User: An arginine on one of the target's strands sits against the backbone of my nanobody's CDR3 loop. The target is a DUF503 domain-containing protein from Syntrophomonadaceae.

Target sequence: MYVIYGHCELFLPYAANLKDKRMVIRSILDRLKKRINISALEIKYQDLWQRSMLGFAAVAASQTDLNLIREAVRSTLDLHLSEAEIIGLNFDIIPIISD

Starting nanobody: QVQLVESGGGLVQAGGSLRLSCAASGYISSDTYMGWFRQAPGKEREGVAAMRWGGSKGLYADSVKGRFTISRDKGKNTVYLQMDSLKPEDTATYYCAAIERIPDGEPINHWGQGTQVTVSS

Predicted starting complex, target first:
């Protein structure tokens, strides 16, 4: 049993206002939450137009679930590579139930 | 100090095409982003497209995806915006920008003078 959490930094060099950024960020967060049971939100740079940091956390029952969560996060971000550049994506894992 | 000069604007009928050029005088690092922005009279400036100088992939605003293509030629120190399937709503002054990410805070933008694009119906 695990908690998987992490963050992603995004750069939107063409964005000219908060509306431009918010459209992209909302699309990413909404798609991610529809695909998996995960807590996700913008955790830094909320008032900046050209950058964002997303934070996320989920519970995983197994290594298979951990891999599915990682893949869902990466593939959701990959759907937006024409709109945002991924500067960094980091995961950490905490065991919550062991033998 | 980089200077940016846009060219290639003009009058075109809806459905037509234009290619904008942005010639840079000065050094552009591989991590600098080159971008296109536009502003119509009475409206806020909006972003159009950008790409990393050292890369090959374009980033696009949703309103121009599939119609506009950003590219660059390192040998000519120039970035381009190919605009196809133009609409009257694309009418604006188009600005080139050099965009530098910093460790924290708002990126630094260096602007060109702009070039006018007018799309008639």
């Amino acid at each position: 049993m695990y908690v998987i959490y992490g963050h992603c930094e995004l750069f939107l060099p063409y964005a000219a206002n908060l509306k431009d950024k918010r459209m992209v960020i909302r699309s990413i967060l909404d798609r991610l939450k529809k695909r998996i049971n995960i807590s996700a939100l913008e955790i830094k740079y909320q008032d900046l137009w050209q950058r964002s940091m997303l934070g996320f956390a989920a519970v995983a029952a197994s290594q298979t679930d951990l891999n599915l969560i990682r893949e869902a996060v990466r593939s959701t971000l990959d759907l937006h590579l024409s709109e945002a550049e991924i500067i960094g994506l980091n995961f950490d894992i905490i065991p919550i139930i062991s033998d | 100090q980089v200077q940016l000069v846009e060219s290639g604007g003009g009058l075109v009928q809806a459905g037509g095409s234009l290619r904008l050029s942005c010639a840079a005088s000065g050094y552009i690092s591989s991590d600098t982003y080159m971008g296109w922005f536009r502003q119509a009279p009475g409206k806020e400036r909006e972003g159009v497209a950008a790409m990393r100088w050292g890369g090959s992939k374009g980033l696009y605003a949703d309103s121009v995806k599939g119609r506009f293509t950003i590219s660059r030629d390192k040998g000519k120190n120039t970035v381009y915006l190919q605009m196809d399937s133009l609409k009257p709503e694309d009418t604006a002054t188009y600005y080139c920008a050099a965009i530098e990410r910093i460790p924290d805070g708002e990126p630094i933008n260096h602007w060109g003078q702009g070039t006018q694009v007018t799309v008639s119906s």

How does the interface look?

Advisor: Every structure and binding effect here is computed, not measured. Numbering runs sequentially along each chain, with no antibody scheme. That arginine is the target's Arg51. The binder's CDR1 and CDR2 cover the target's Phe11, Pro13, Tyr14 and the stretch from Ser82 to Glu85. Each mutant is compared with the parent sequence, meaning the best design so far.

User: True or false: L59G with G105A makes the nanobody a weaker binder.

Advisor: True, it is predicted to be far weaker, with no reliable bound structure. In the parent sequence, the binder's Leu59 in CDR2 rests against the target's Pro13, Tyr14 and Ser82 to Ala84, and glycine removes that nonpolar bulk. Alanine may also crowd CDR3, where Gly105 hydrogen-bonds to the target's Arg51 through its backbone. Either change could be responsible.

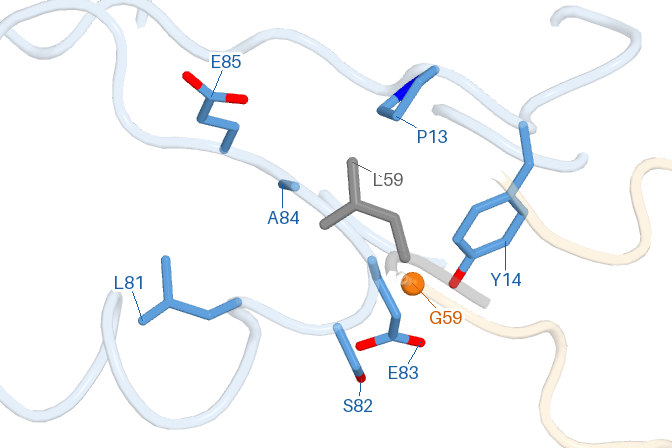
L59G near the target's Pro13, Tyr14 and Leu81 to Glu85, with the old side chain gray, the new one orange and target residues blue. Throughout, dashed lines are the polar contacts of just the one model drawn; a bond that most other predictions lack is treated as absent in the text.

User: Does L59F with E106Q cost us anything in binding?

Advisor: No, it gains predicted binding and becomes the parent sequence. The binder's Phe59 gives up the target's Tyr14 but reaches Glu85. In CDR3, Gln106 trades contact with the target's Leu48 for contact with Trp49, and hydrogen-bonds to that residue's backbone and to Gln50. An amide can donate hydrogen bonds, which charged glutamate cannot. The binder's Asp104 also gains a salt bridge to the target's Lys44. The credit belongs to the pair.

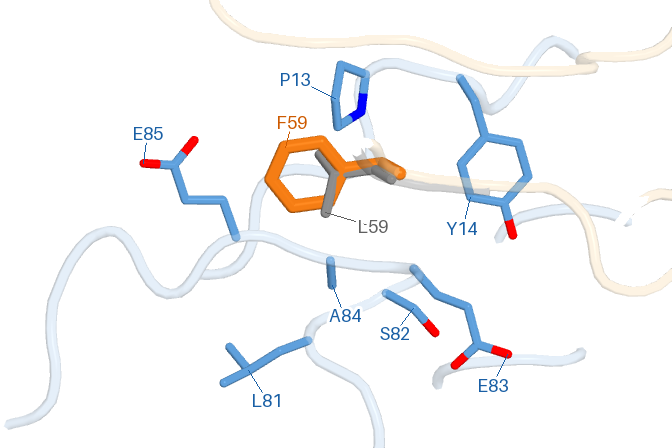
L59F beside the target's Pro13, Tyr14 and Leu81 to Glu85.

User: Tell me what K57I with Q106L does to affinity.

Advisor: It lowers predicted affinity sharply, leaving no trustworthy complex. The binder's Lys57 in CDR2 hydrogen-bonds to the backbone of the target's Leu81, and Gln106 to the target's Trp49 and Gln50. Neither replacement side chain can make such bonds, a plausible cause of the loss.

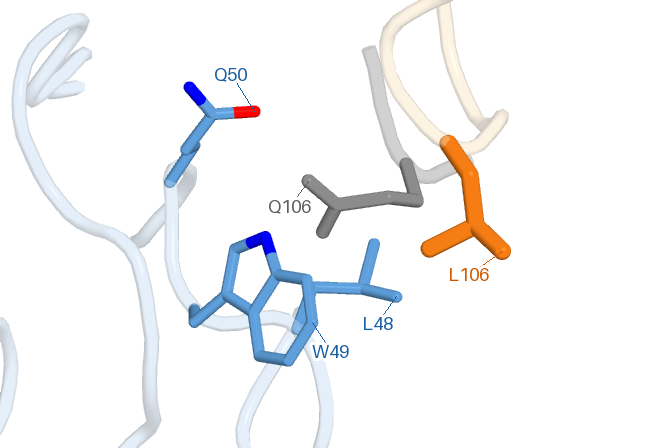
Q106L beside the target's Leu48, Trp49 and Gln50.

User: True or false: G58K with G105D weakens binding.

Advisor: True, predicted binding drops. The binder's Gly58 only grazes the target's Leu81 and Ser82, and lysine finds no lasting partner. Asp105 keeps the backbone bond to the target's Arg51, but the binder's Pro103 loses its own, and its Lys65 loses a salt bridge to the target's Glu83. Replacing the glycines may shift both loops.

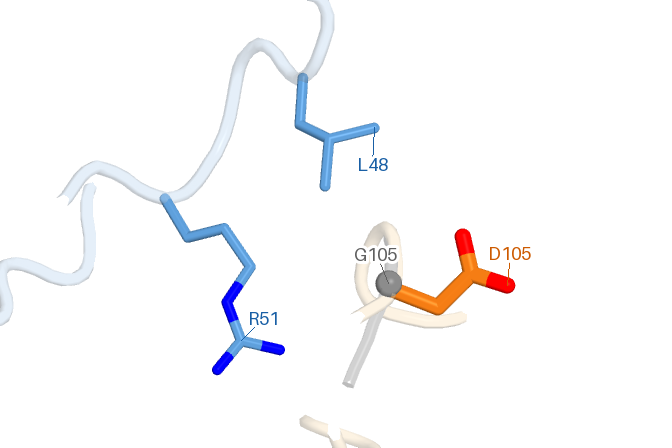
G105D near the target's Leu48 and Arg51.

User: Do R101K and G105P together cost us binding?

Advisor: Yes, a great deal is predicted to be lost. In CDR3, Lys101 still lies against the target's Phe11 and Ile87, but forms a salt bridge with Glu85, whereas Arg101 pairs with Glu9. Pro105, lacking a backbone NH, touches the target's Arg51 without the hydrogen bond. The binder's Asp104 also loses the target's Lys44. The damage cannot be assigned to one change.

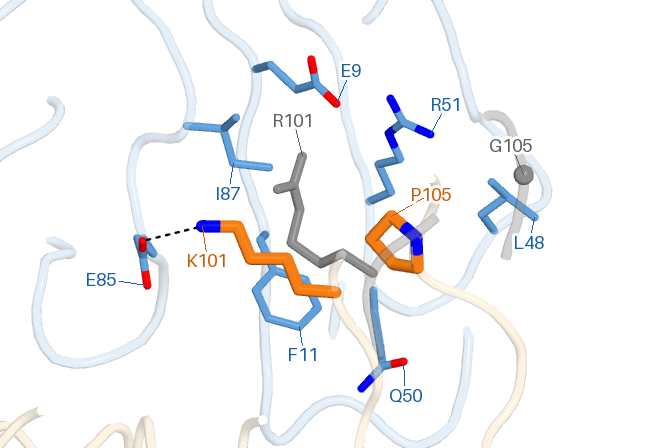
R101K and G105P among the target's Glu9, Phe11, Arg51, Glu85 and Ile87.

User: Tell me what Y33R does to affinity.

Advisor: It lowers it, by prediction. The binder's Tyr33 in CDR1 lies against the target's Phe11, Pro13 and Glu85, and hydrogen-bonds to that glutamate. Arginine still touches the first two and makes a salt bridge to Glu85, while the binder's Phe59 slips from the target's Glu83 and picks up Leu81. The charge pair apparently cannot replace the fit of an aromatic ring.

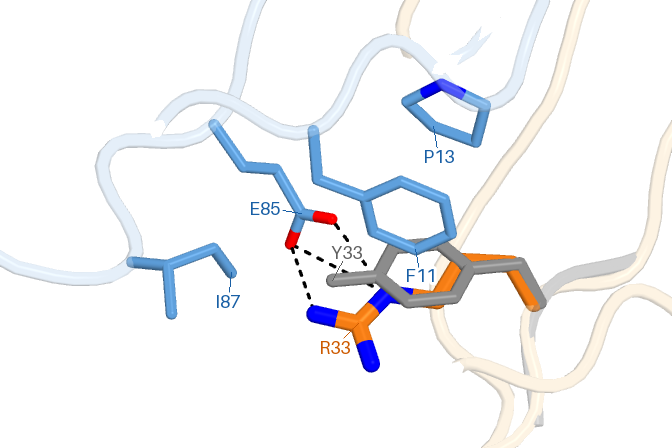
Y33R facing the target's Phe11, Pro13 and Glu85.

User: True or false: Y33K with G105Y makes a weaker binder.

Advisor: True, much weaker in the prediction, which cannot place the binder with confidence. Lysine removes the ring that covers the target's Phe11 and Pro13, and tyrosine adds bulk where the binder's backbone meets the target's Arg51. Both are plausible culprits.

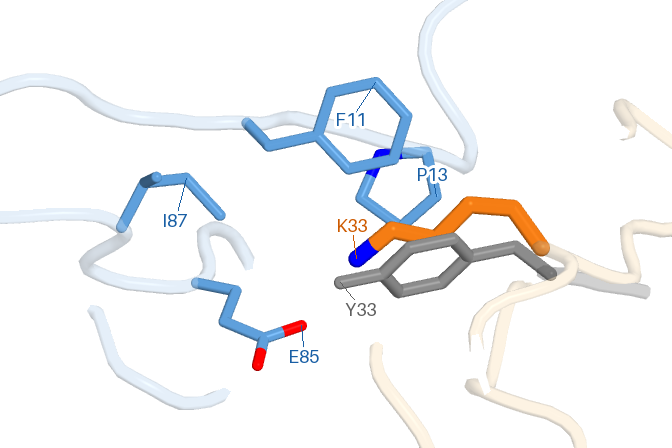
Y33K laid onto the parent sequence's pose, near the target's Phe11, Pro13 and Glu85.

User: Does P103E with D104Y cost us anything?

Advisor: Yes, predicted binding is lost. In CDR3, Glu103 preserves the backbone bond to the target's Arg51. Tyr104 merely brushes that arginine, giving up aspartate's salt bridge to the target's Lys44 and hydrogen bond to Tyr45. Losing the acid is the visible explanation, though removing proline may also loosen the loop.

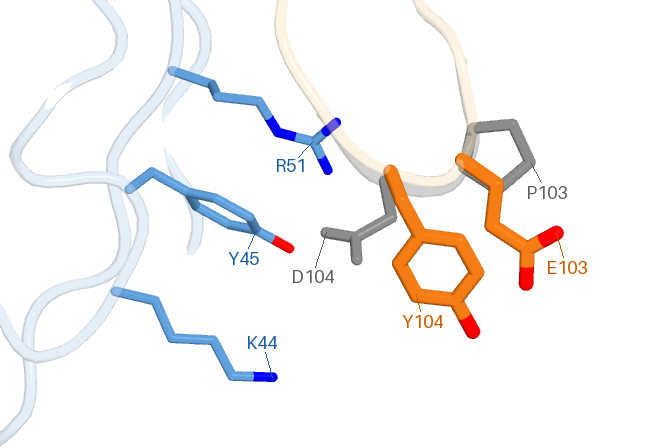
D104Y and P103E near the target's Lys44, Tyr45 and Arg51.

User: Tell me what N109W does to affinity.

Advisor: It lowers predicted affinity. The binder's Asn109 in CDR3 hydrogen-bonds to the target's Gln50, whereas tryptophan just leans on it. The binder's Gln106 also loses its hold on the target's Trp49, suggesting that the large ring disturbs its neighbours.

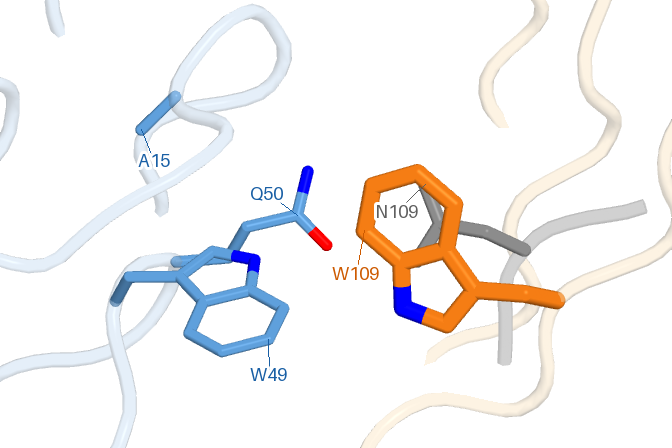
N109W near the target's Ala15, Trp49 and Gln50.

User: True or false: G58S with I102F weakens binding.

Advisor: True, the predicted loss is large. The binder's Ser58 stays as marginal as glycine, but Phe102 drops the backbone bond that Ile102 makes to the target's Arg51. The binder's Arg101 leaves the target's Ile87 and gains a salt bridge to Glu85, and its Asp104 parts from the target's Lys44. This suggests a displaced CDR3, although neither change is isolated.

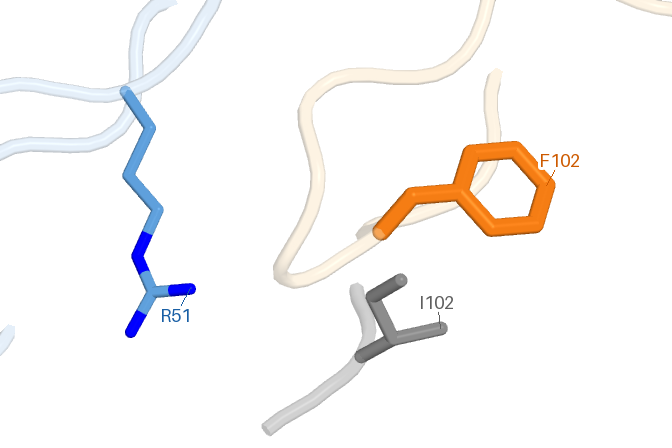
I102F beside the target's Arg51.

User: Does D104E cost us any binding?

Advisor: No cost; predicted binding holds about level, and the parent sequence stays. Glutamate keeps both the salt bridge to the target's Lys44 and the hydrogen bond to Tyr45, so either length of acid seems to fit.

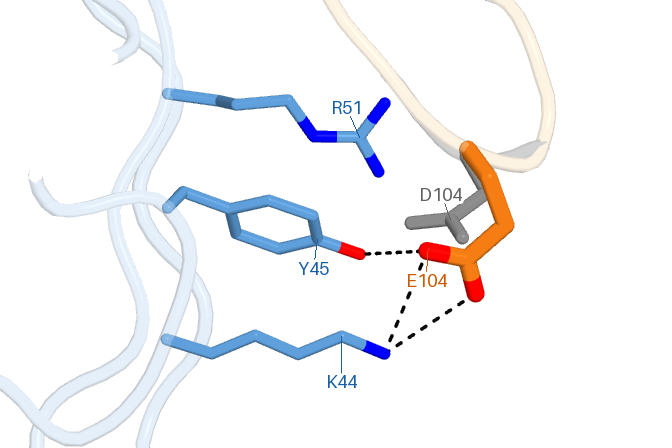
D104E with the target's Lys44, Tyr45 and Arg51.

User: Tell me what Y33L with F59M does to affinity.

Advisor: It lowers it greatly in the prediction, with no convincing bound arrangement. The binder's Tyr33 and Phe59 both contact the target's Pro13 and Glu85. The replacements are hydrophobic, but lack flat rings, and leucine cannot hydrogen-bond to Glu85. Hydrophobicity alone seems insufficient for this pair.

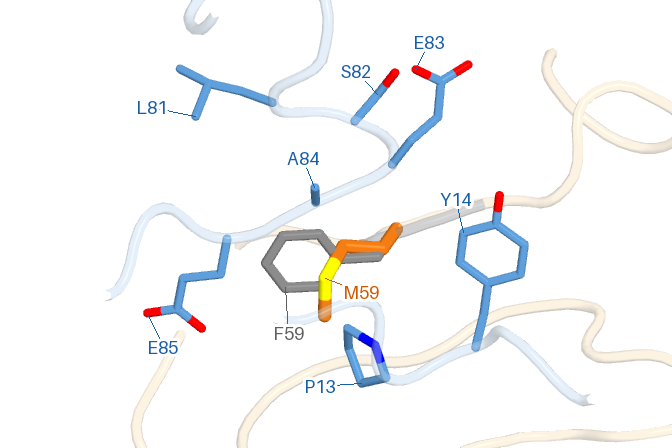
F59M laid onto the parent sequence's pose, near the target's Pro13, Tyr14 and Leu81 to Glu85.

User: True or false: K57R makes a weaker binder.

Advisor: False, it is predicted to be stronger, and it becomes the parent sequence. The binder's Arg57 exchanges lysine's hydrogen bond to the backbone of the target's Leu81 for close contact with that leucine. The binder's Phe59 now touches it too. Better coverage of this nonpolar residue probably outweighs the lost bond.

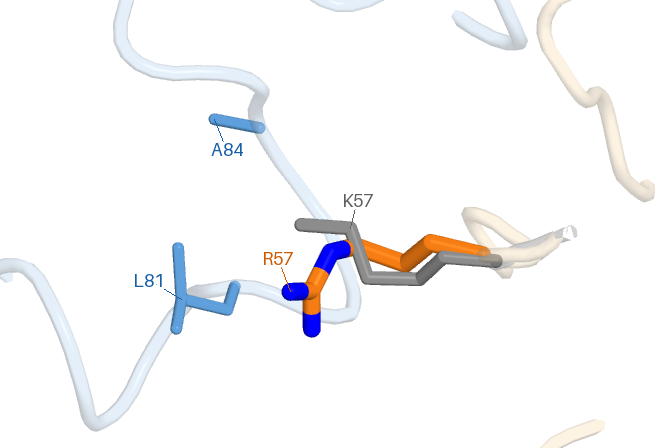
K57R beside the target's Leu81 and Ala84.

User: Does D104E cost anything with Arg57 in the binder?

Advisor: No, predicted binding barely shifts, and the change is not kept. Glutamate again reproduces aspartate's bonds to the target's Lys44 and Tyr45.

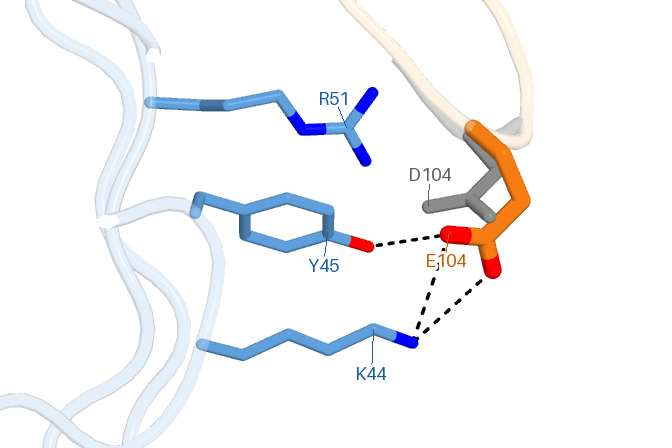
D104E near the target's Lys44, Tyr45 and Arg51.

User: Tell me what Y33D does to affinity.

Advisor: Predicted affinity falls steeply, and no dependable complex emerges. Aspartate removes the ring from the target's Phe11 and Pro13 and would bring a negative charge near its Glu85. Lost surface contact and repulsion probably both contribute.

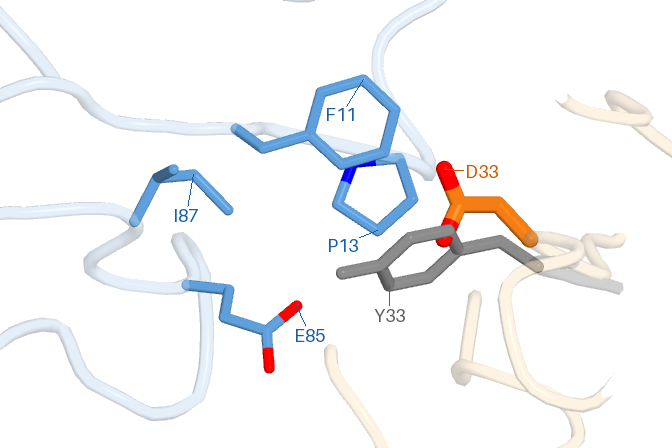
Y33D laid onto the parent sequence's pose, near the target's Phe11, Pro13 and Glu85.

User: True or false: Y33T with G58A weakens binding.

Advisor: True, severely by prediction, and the binder's position becomes uncertain. Threonine has a hydroxyl, but is probably too short to cover the target's Phe11 and Pro13 and reach Glu85. Alanine may also strain CDR2 near the target's Leu81 and Ser82, so the blame stays undivided.

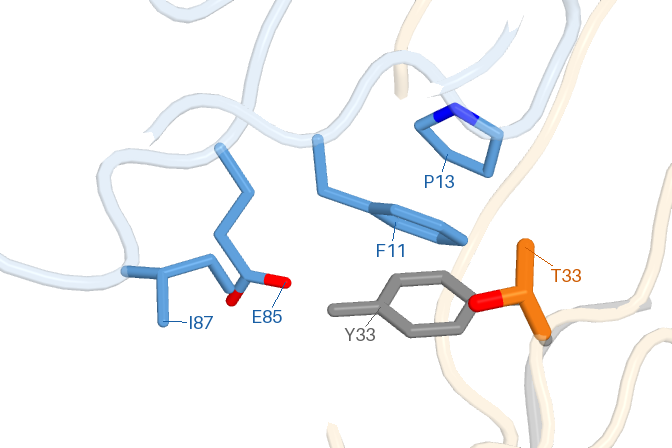
Y33T laid onto the parent sequence's pose, near the target's Phe11, Pro13 and Glu85.

User: Does D104E with N109T cost us anything?

Advisor: No, it gains predicted binding and becomes the parent sequence. The binder's Glu104 keeps its bonds to the target's Lys44 and Tyr45 and now also nestles against that tyrosine. Thr109 gives up the hydrogen bond to the target's Gln50 and has no stable contact, while the binder's Gln106 gains the target's Leu48. Binder contacts with the target's Asn17 and, through Ile99, Pro13 also disappear. Since D104E alone is neutral, N109T seems to matter, by itself or in combination. The contacts do not clearly explain why.

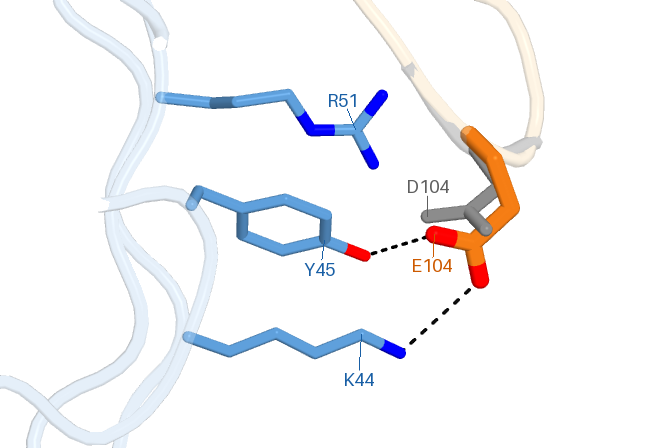
D104E against the target's Lys44, Tyr45 and Arg51.

User: Which design is best overall?

Advisor: That one, carrying K57R, L59F, D104E, E106Q and N109T. It is predicted to bind far better than the starting nanobody, with a confidently modelled interface.

Final sequence: QVQLVESGGGLVQAGGSLRLSCAASGYISSDTYMGWFRQAPGKEREGVAAMRWGGSRGFYADSVKGRFTISRDKGKNTVYLQMDSLKPEDTATYYCAAIERIPEGQPITHWGQGTQVTVSS

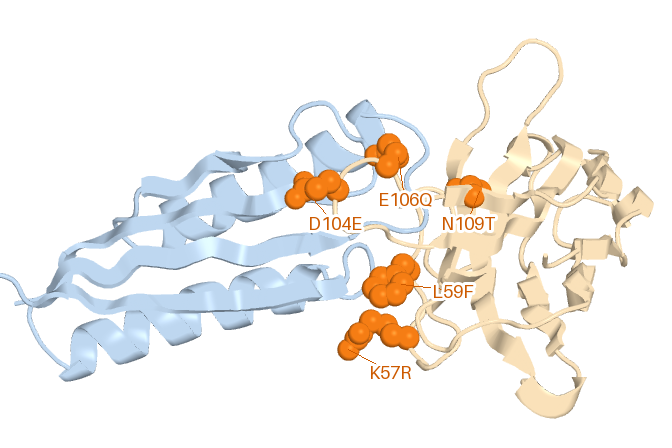
The whole final complex, with the target pale blue, the binder pale orange and side chains that differ from the start as orange spheres.

User: What does this target want from a binder?

Advisor: The predictions favor aromatic cover over the target's Phe11, Pro13 and Leu81 to Glu85. The binder supplies it with Tyr33, whose hydroxyl also bonds to Glu85, and Phe59, with Arg57 adding contact at Leu81.

In the binder's CDR3, they favor Arg101 across the target's Glu9, Phe11 and Ile87, an acid at 104 for the target's Lys44 and Tyr45, and an amide at 106 for its Trp49 and Gln50. The backbone of binder residues 102, 103 and 105 should stay placed to bond with the target's Arg51. At binder position 109, small threonine alongside Glu104 is favored, and bulky tryptophan is not.

They argue against replacing the binder's Tyr33, especially with an acid. Its Gly58 and Gly105 are also safest left alone: every mutant altering either is predicted to bind worse, although each carries a second change.